Side-chain changes in an antibody Fv against a Paraburkholderia protein

The target was a winged helix-turn helix domain-containing protein from Paraburkholderia.

Target sequence: MNDETLAWIAATVKESPRVHGIESDHWTNARLRIVLRRRLGVEYSRRYVWEIATRAGVADLLTKLRS

Starting Fv, numbered sequentially along its heavy (H:) and light (L:) chains: VH: QVQLQQSGAELARPGASVKLSCKASGYTSTNQFFQWLKQRPGQGLEWIGAIHLGNGITKFTQKFKDKATLTADKSSTTAYMQLSSLASEDSAVYYCARDGKRIPGFAYWGQGTTLTVSS VL: QAVVTQESALTTSPGETVTLTCRSSTGAVTDEHGPNWVQEKPDHLFTGLIGGTSNRVPGVPARFSGSLIGDKAALIITGAQTEDEAIYFCALDYTNYWVFGGGTKLTVL

A model of the two together, with the target as the first chain:
């Protein structure tokens, strides 16, 4: 995971999920996984998505629905 | 703005290979897929596959898995598609397309490359 | 492999609102399919209009909008213009591959 990608993730989570094609007002781990798959082509684990969000400084913006 | 410039028309014989190119210009990001499509007269658009510029991940429709090979060059923001074992059904116009910033899929399109396979 | 189905042809008039639809053989279309809408004009001129269900490509006129309606994706042209006469394709993301619909020929009379 490089700095350009982390910056993109940080900017993405600070925008509404609707701007990124998700019909919801709230980010979740699962919704971020969908967007990451579309942008990067990779299915990350739930754990790694939390690690990515933490490194991007936006983990607190994800609604904790269950993992 | 984002522009996709595809390589020129190709004429090939059955059994040969051809390599098509698609160069993106404007602003660039490595976190983008280049998409490839085929259009034969009267048959609409077929999605062939895609390659991610930054990480090299490829995806293909099953039909094209053994027909097409996708590569990309980050430094020139150019994607390539090689078509092998050419046959008459490979005669078509081939398009590249690219993700938009917030729009995964087919935001930006090249002008197409015509491939003619004749004996 | 999934099949994406669109109306083969629709006719409208300048100033009218027209809705094009996009159906998946696998069930309801959702935002996970990331519906894209693409316009083809004469001489193989392709333009992306909408992706991610409703996100307009920069520079696309505001009369083009996208949504989910029932089990389908929809492209809505509010106040159709004569230059909107074209073929419109829908594409759906099935995770490991995309599938294009057959396209809708829109006539504006």
């Amino acid at each position: 995971m490089n700095d350009e990608t982390l910056a993109w993730i940080a900017a993405t989570v600070k925008e509404s999920p609707r701007v990124h094609g998700i019909e919801s007002d709230h980010w979740t781990n699962a919704r971020l996984r969908i967007v990451l798959r579309r942008r990067l082509g990779v299915e990350y684990s739930r754990r790694y998505v939390w690690e990515i969000a933490t490194r991007a400084g936006v983990a607190d913006l994800l609604t904790k629905l269950r993992s | 703005q984002v522009q996709l410039q595809q390589s020129g028309a190709e004429l090939a014989r059955p059994g040969a290979s051809v390599k098509l190119s698609c160069k993106a210009s404007g602003y660039t990001s490595t976190n983008q897929f280049f998409q490839w499509l085929k259009q034969r007269p009267g048959q609409g658009l077929e999605w062939i596959g895609a390659i991610h510029l930054g990480n090299g991940i490829t995806k293909f429709t099953q039909k094209f898995k053994d027909k097409a090979t996708l590569t990309a060059d980050k430094s020139s923001t150019t994607a390539y598609m090689q078509l092998s074992s050419l046959a008459s059904e490979d005669s078509a116009v081939y398009y590249c397309a690219r993700d938009g910033k917030r729009i995964p899929g087919f935001a930006y399109w090249g002008q197409g490359t015509t491939l003619t396979v004749s004996s | 492999q999934a099949v994406v189905t669109q109306e083969s042809a629709l006719t409208t008039s300048p100033g009218e609102t027209v809705t094009l639809t996009c159906r998946s053989s696998t069930g309801a279309v959702t935002d996970e399919h990331g519906p894209n809408w693409v316009q083809e004009k004469p001489d193989h001129l392709f333009t992306g209009l909408i992706g991610g269900t409703s996100n307009r490509v920069p520079g696309v006129p505001a009369r083009f909008s996208g949504s989910l309606i029932g089990d389908k994706a929809a492209l809505i042209i509010t106040g159709a213009q004569t230059e909107d006469e074209a073929i419109y394709f829908c594409a759906l993301d099935y995770t490991n591959y995309w599938v294009f619909g057959g396209g809708t020929k829109l006539t504006v009379l």

All structures and outcomes here were computational predictions, not experimental structures or measured affinities.

The first candidate carried H:p.Phe33Tyr in CDR-H1, where the phenylalanine rested against target Leu40 and Gly41. The calculation strongly disfavored it, and the starting design remained the parent sequence. No reliable model of the complex emerged, so the cause could only be inferred: the ring may have sat too snugly to admit a hydroxyl group.

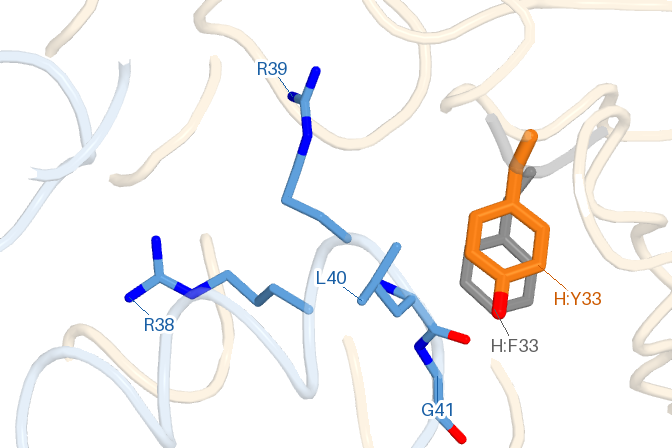
H:p.Phe33Tyr beside target Arg38 to Gly41, with the old side chain gray, the new one orange and target residues blue. These views use one predicted model apiece and draw its polar contacts as dashes; the text goes by what most predictions agree on, which may be fewer bonds.

H:p.Phe33Glu put an acidic side chain in place of the same ring, which touched target Leu40 and Gly41. This too was strongly disfavored and was dropped. The Fv again could not be placed with confidence. Although target arginines lay nearby, the site probably needed a nonpolar surface, which would explain the response to both tyrosine and glutamate.

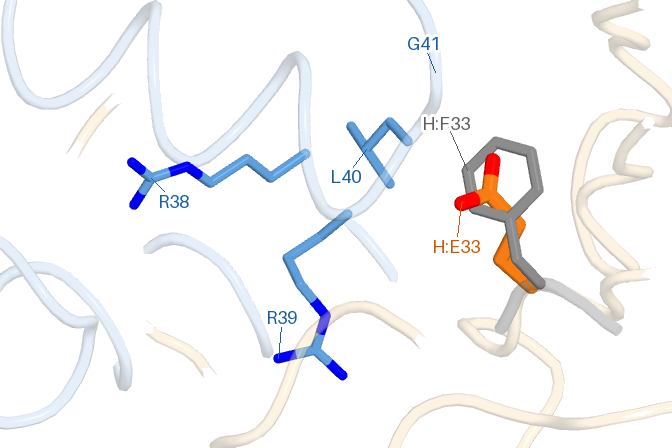
H:p.Phe33Glu with target Arg38, Arg39, Leu40 and Gly41.

Also in CDR-H1, H:p.Asn31Ile changed an asparagine that hydrogen-bonded to target Thr5, lay against Arg39 and Leu40, and bonded to Arg39 through its backbone. The calculation favored this candidate, which became the parent sequence. Isoleucine gave up the Thr5 bond but kept the backbone bond and met target Trp8, while H:Pro104 gained contact with Arg39. Hydrophobic packing against the indole was apparently worth more than the polar contact it replaced.

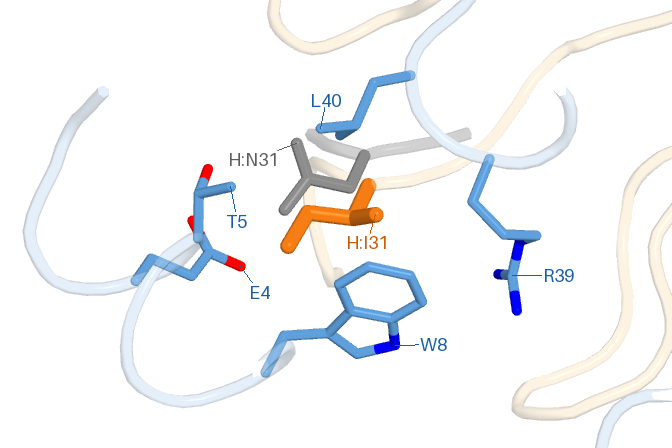
H:p.Asn31Ile among target Glu4, Thr5, Trp8, Arg39 and Leu40.

L:p.Asp93Phe altered CDR-L3. The aspartate had formed a salt bridge with target Arg37 in the starting model, but in the current parent it only grazed Arg38. The change was favored and carried forward. The ring lay against both arginines, and heavy-chain contacts appeared between H:Thr30 and target Glu4, H:Ile31 and Leu40, and H:Phe33 and Arg39. Arginine offers an aliphatic stem and a flat guanidinium face, which here probably suited a ring better than a loosely engaged carboxylate.

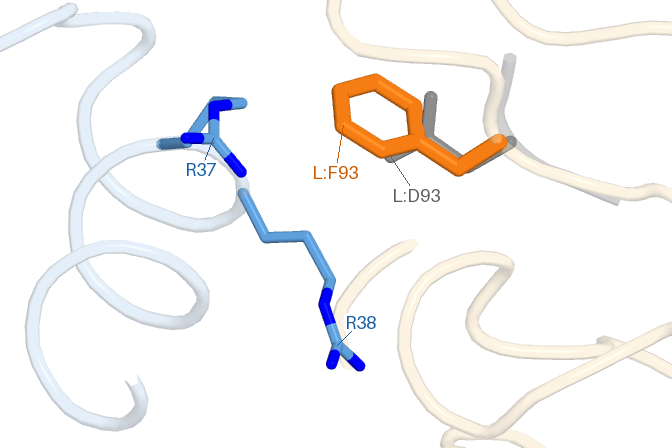
L:p.Asp93Phe next to target Arg37 and Arg38.

In CDR-L1, L:p.Asp31Thr replaced a residue that touched target Ile22 and Glu23, hydrogen-bonded to the Glu23 backbone, and used its own backbone to bond to Arg38. It was disfavored, so aspartate stayed. Threonine retained the Arg38 bond and some Glu23 contact but lost the Glu23 bond and the Ile22 packing. Aspartate seemed the better geometric match to this target loop, despite the nearby negative charge.

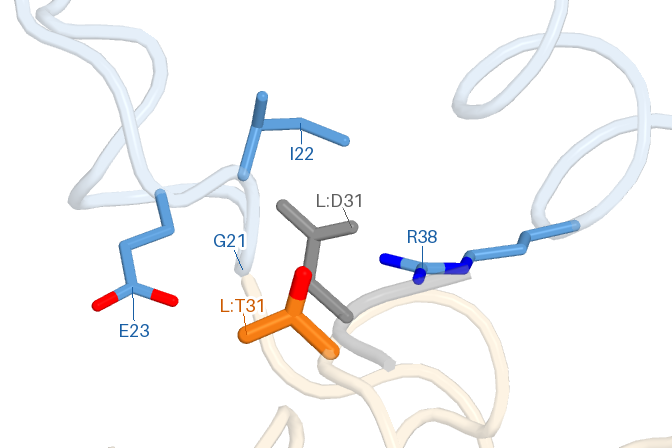
L:p.Asp31Thr with target Gly21, Ile22, Glu23 and Arg38.

L:p.Phe93Trp enlarged the ring that lay against target Arg37 and Arg38. The calculation disfavored the change, and phenylalanine was kept. Tryptophan made no persistent target contact, H:Phe33 parted from Arg39, and L:Asn55 lost its bond to the Arg18 backbone. The indole was probably too large to settle where a single ring had fitted.

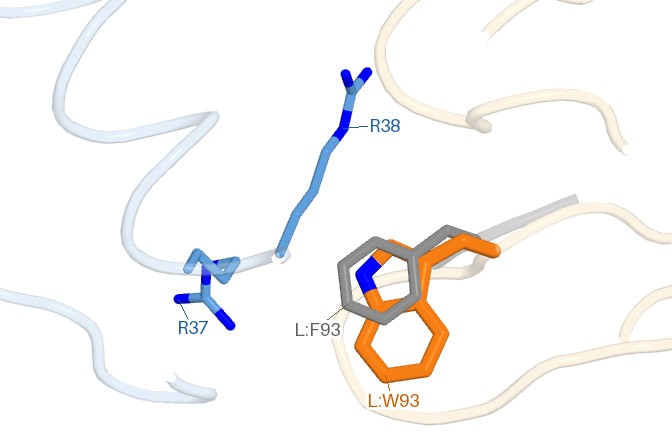
L:p.Phe93Trp next to target Arg37 and Arg38.

L:p.Gly52Phe added a ring in CDR-L2, at a glycine that only brushed target Gly21. This candidate was strongly disfavored and set aside. The ring reached Gly21 and Arg38, but L:Asp31 lost its backbone bond to Arg38 and sat close to the like-charged Glu23. Contacts from L:Glu32 to target Ile34 and from L:Asn55 to Arg18 also disappeared, suggesting that the bulk displaced the surrounding light-chain loops.

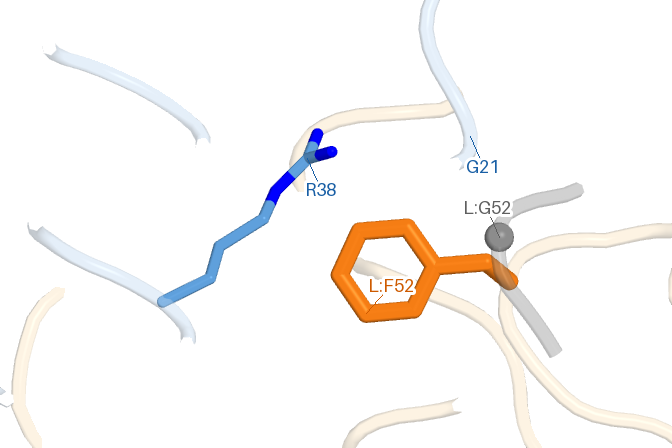
L:p.Gly52Phe near target Gly21 and Arg38.

Further along CDR-L2, L:p.Asn55Thr changed the asparagine that hydrogen-bonded to the backbone of target Arg18 and Val19. The calculation disfavored it, leaving the parent sequence in place. Threonine made only a glancing contact with Val19, and L:Asp31 again approached the charge of Glu23. The shorter, branched side chain presumably could not reach the backbone as the amide had.

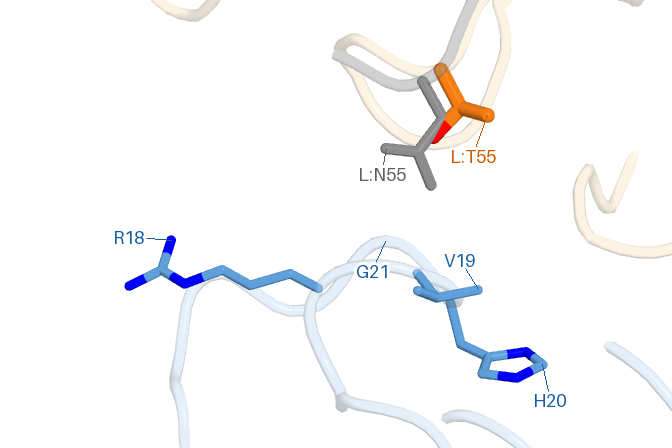
L:p.Asn55Thr alongside target Arg18 to Gly21.

L:p.Gly34Val placed a small hydrophobic side chain in CDR-L1, where glycine scarcely reached target Arg38. It was neither clearly favored nor disfavored and was not adopted. Valine packed against Arg38, and CDR-H3 gained contacts with target His20 and Arg39. However, H:Phe33 lost Arg39, L:Glu32 lost Ile34, and L:Asn55 lost its Val19 bond, so gains and losses may have cancelled.

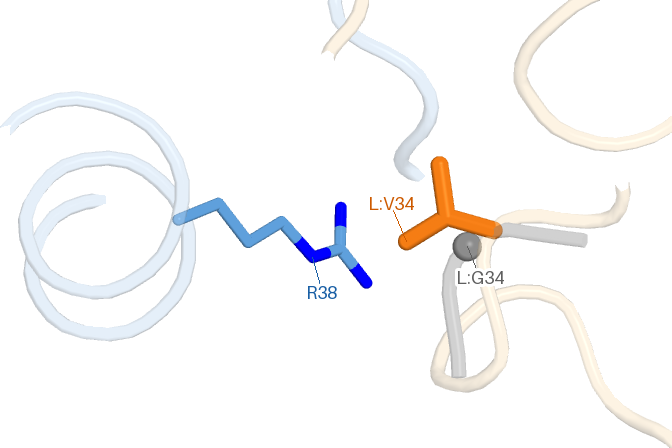
L:p.Gly34Val beside target Arg38.

In CDR-H2, H:p.Asn55Tyr replaced an asparagine bonded to the backbone of target Leu40. The calculation strongly disfavored this candidate, and it was discarded. Tyrosine leaned on Leu40 and hydrogen-bonded to Thr5, and H:Ser29 gained a bond to Glu4. The Leu40 backbone bond was gone, though, as were the contacts of H:Ile31 with Leu40 and L:Thr95 with Arg37. The compact amide probably positioned the loop in a way the new contacts could not.

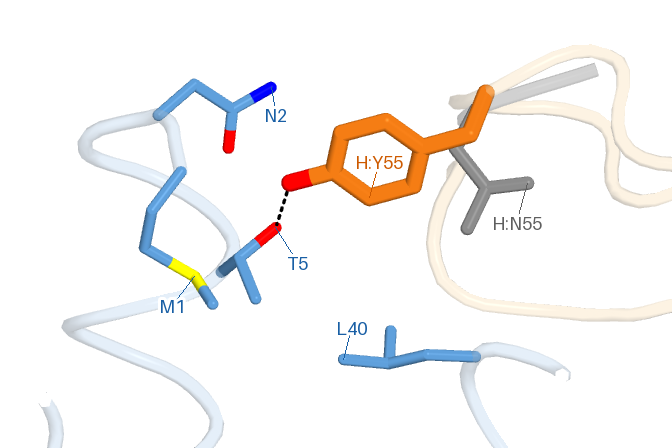
H:p.Asn55Tyr with target Met1, Asn2, Thr5 and Leu40.

L:p.Thr95Glu introduced a negative charge in CDR-L3, where threonine rested on target Arg37. The calculation was essentially indifferent, and the parent sequence was retained. Glutamate touched the same arginine without forming a salt bridge, which may be why the complementary charge brought no advantage.

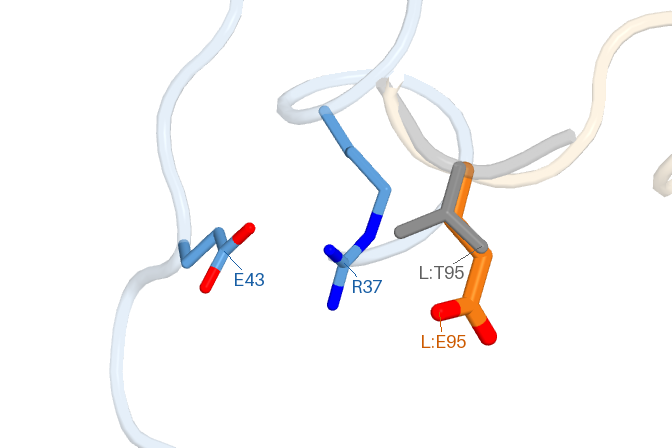
L:p.Thr95Glu near target Arg37 and Glu43.

H:p.His52Met replaced a CDR-H2 histidine that hydrogen-bonded to the backbone of target Arg39 and pressed against Leu40. The change was strongly disfavored and went no further. The prediction gave no dependable arrangement to inspect, but methionine lacks both a side-chain hydrogen-bond donor and a rigid ring, and either loss could have mattered.

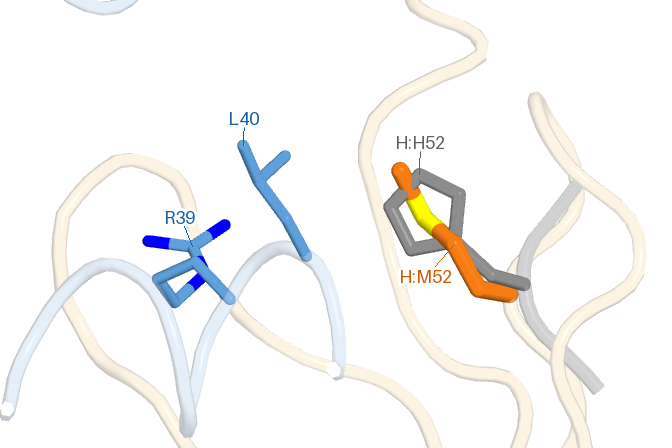
H:p.His52Met beside target Arg39 and Leu40.

H:p.His52Phe offered a different aromatic ring in place of the histidine that engaged target Arg39 and Leu40. The calculation strongly disfavored it as well, so histidine remained. Once more the geometry of the complex was uncertain. Together, the two replacements suggested that hydrophobic contact was insufficient and that the imidazole's hydrogen bond or compact shape was needed.

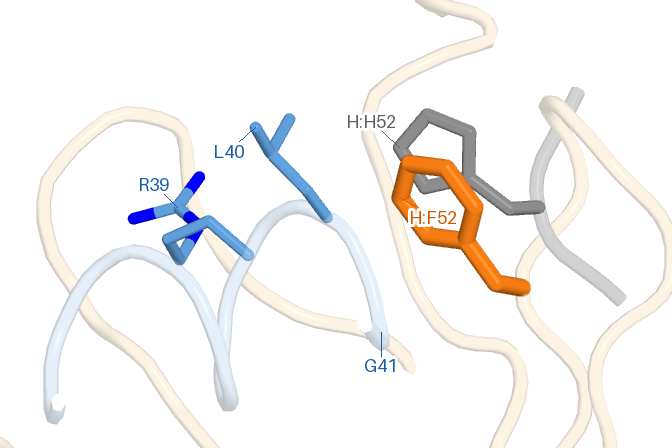
H:p.His52Phe with target Arg39, Leu40 and Gly41.

L:p.Gly52His returned to the CDR-L2 glycine that lightly touched target Gly21. This candidate was disfavored and not kept. Histidine bonded to the backbone of target His20 and contacted His20, Gly21 and Arg38, but H:Phe33 lost Arg39, L:Asn55 lost Arg18, L:Thr95 lost Arg37, and L:Asp31 neared the charge of Glu23. Bulk again appeared to shift the interface, with the new hydrogen bond perhaps making it less costly than phenylalanine.

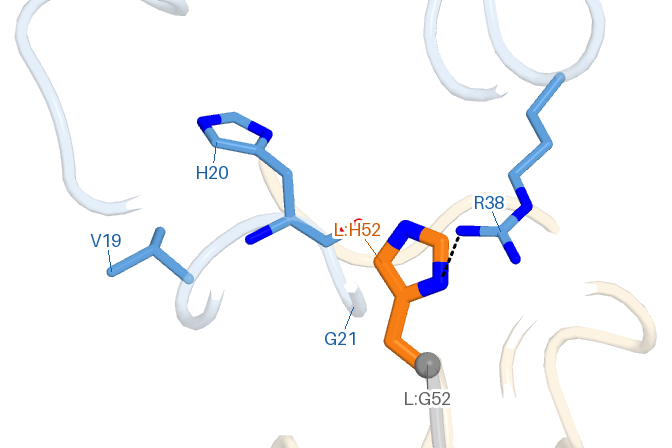
L:p.Gly52His among target Val19, His20, Gly21 and Arg38.

L:p.Gly34Phe put a ring on the CDR-L1 glycine that had only marginal contact with target Arg38. The calculation favored the change, and it was adopted. Phenylalanine spanned target Gly21, Ile22, Ile34 and Arg38, and that arginine gained a salt bridge with H:Asp99 and packing from H:Phe33 and L:Trp98. The cost included the backbone bonds from H:Ile31 to Arg39 and from L:Asp31 to Arg38. The ring probably filled a hollow too large for valine and helped hold Arg38 between the two chains.

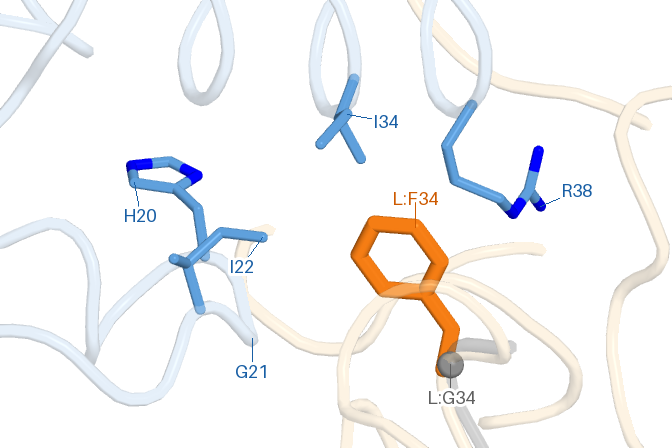
L:p.Gly34Phe with target His20, Gly21, Ile22, Ile34 and Arg38.

The best design overall was H:p.Asn31Ile + L:p.Gly34Phe + L:p.Asp93Phe. It was strongly favored over the starting Fv, and its interface was predicted with confidence.

Final sequence: VH: QVQLQQSGAELARPGASVKLSCKASGYTSTIQFFQWLKQRPGQGLEWIGAIHLGNGITKFTQKFKDKATLTADKSSTTAYMQLSSLASEDSAVYYCARDGKRIPGFAYWGQGTTLTVSS VL: QAVVTQESALTTSPGETVTLTCRSSTGAVTDEHFPNWVQEKPDHLFTGLIGGTSNRVPGVPARFSGSLIGDKAALIITGAQTEDEAIYFCALFYTNYWVFGGGTKLTVL

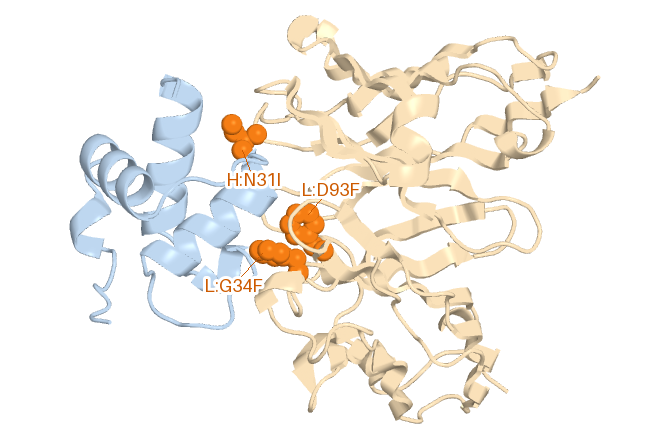
The final complex, with the target pale blue, the binder pale orange and the side chains that differ from the start as orange spheres.

The predictions favored a binder that surrounded target Arg37 to Gly41. In the final model, H:Asp99 formed salt bridges with Arg38 and Arg39, the CDR-H3 backbone bonded to Arg39, and aromatic residues from both chains enclosed Arg38. Phenylalanine was preferred at H:33, L:34 and L:93, as was a hydrophobic isoleucine at H:31 against target Trp8. Around this core, the calculation favored keeping the compact polar residues that bonded to the target backbone: H:His52, H:Asn55, L:Asp31 and L:Asn55.

The predictions argued against giving up those hydrogen bonds, adding polarity at H:33, enlarging L:93 to tryptophan, or putting a ring in place of L:Gly52, and they showed no benefit from an acid at L:95. Added bulk was favored where it appeared to fill available space, and disfavored where it seemed to push neighboring residues away from the target.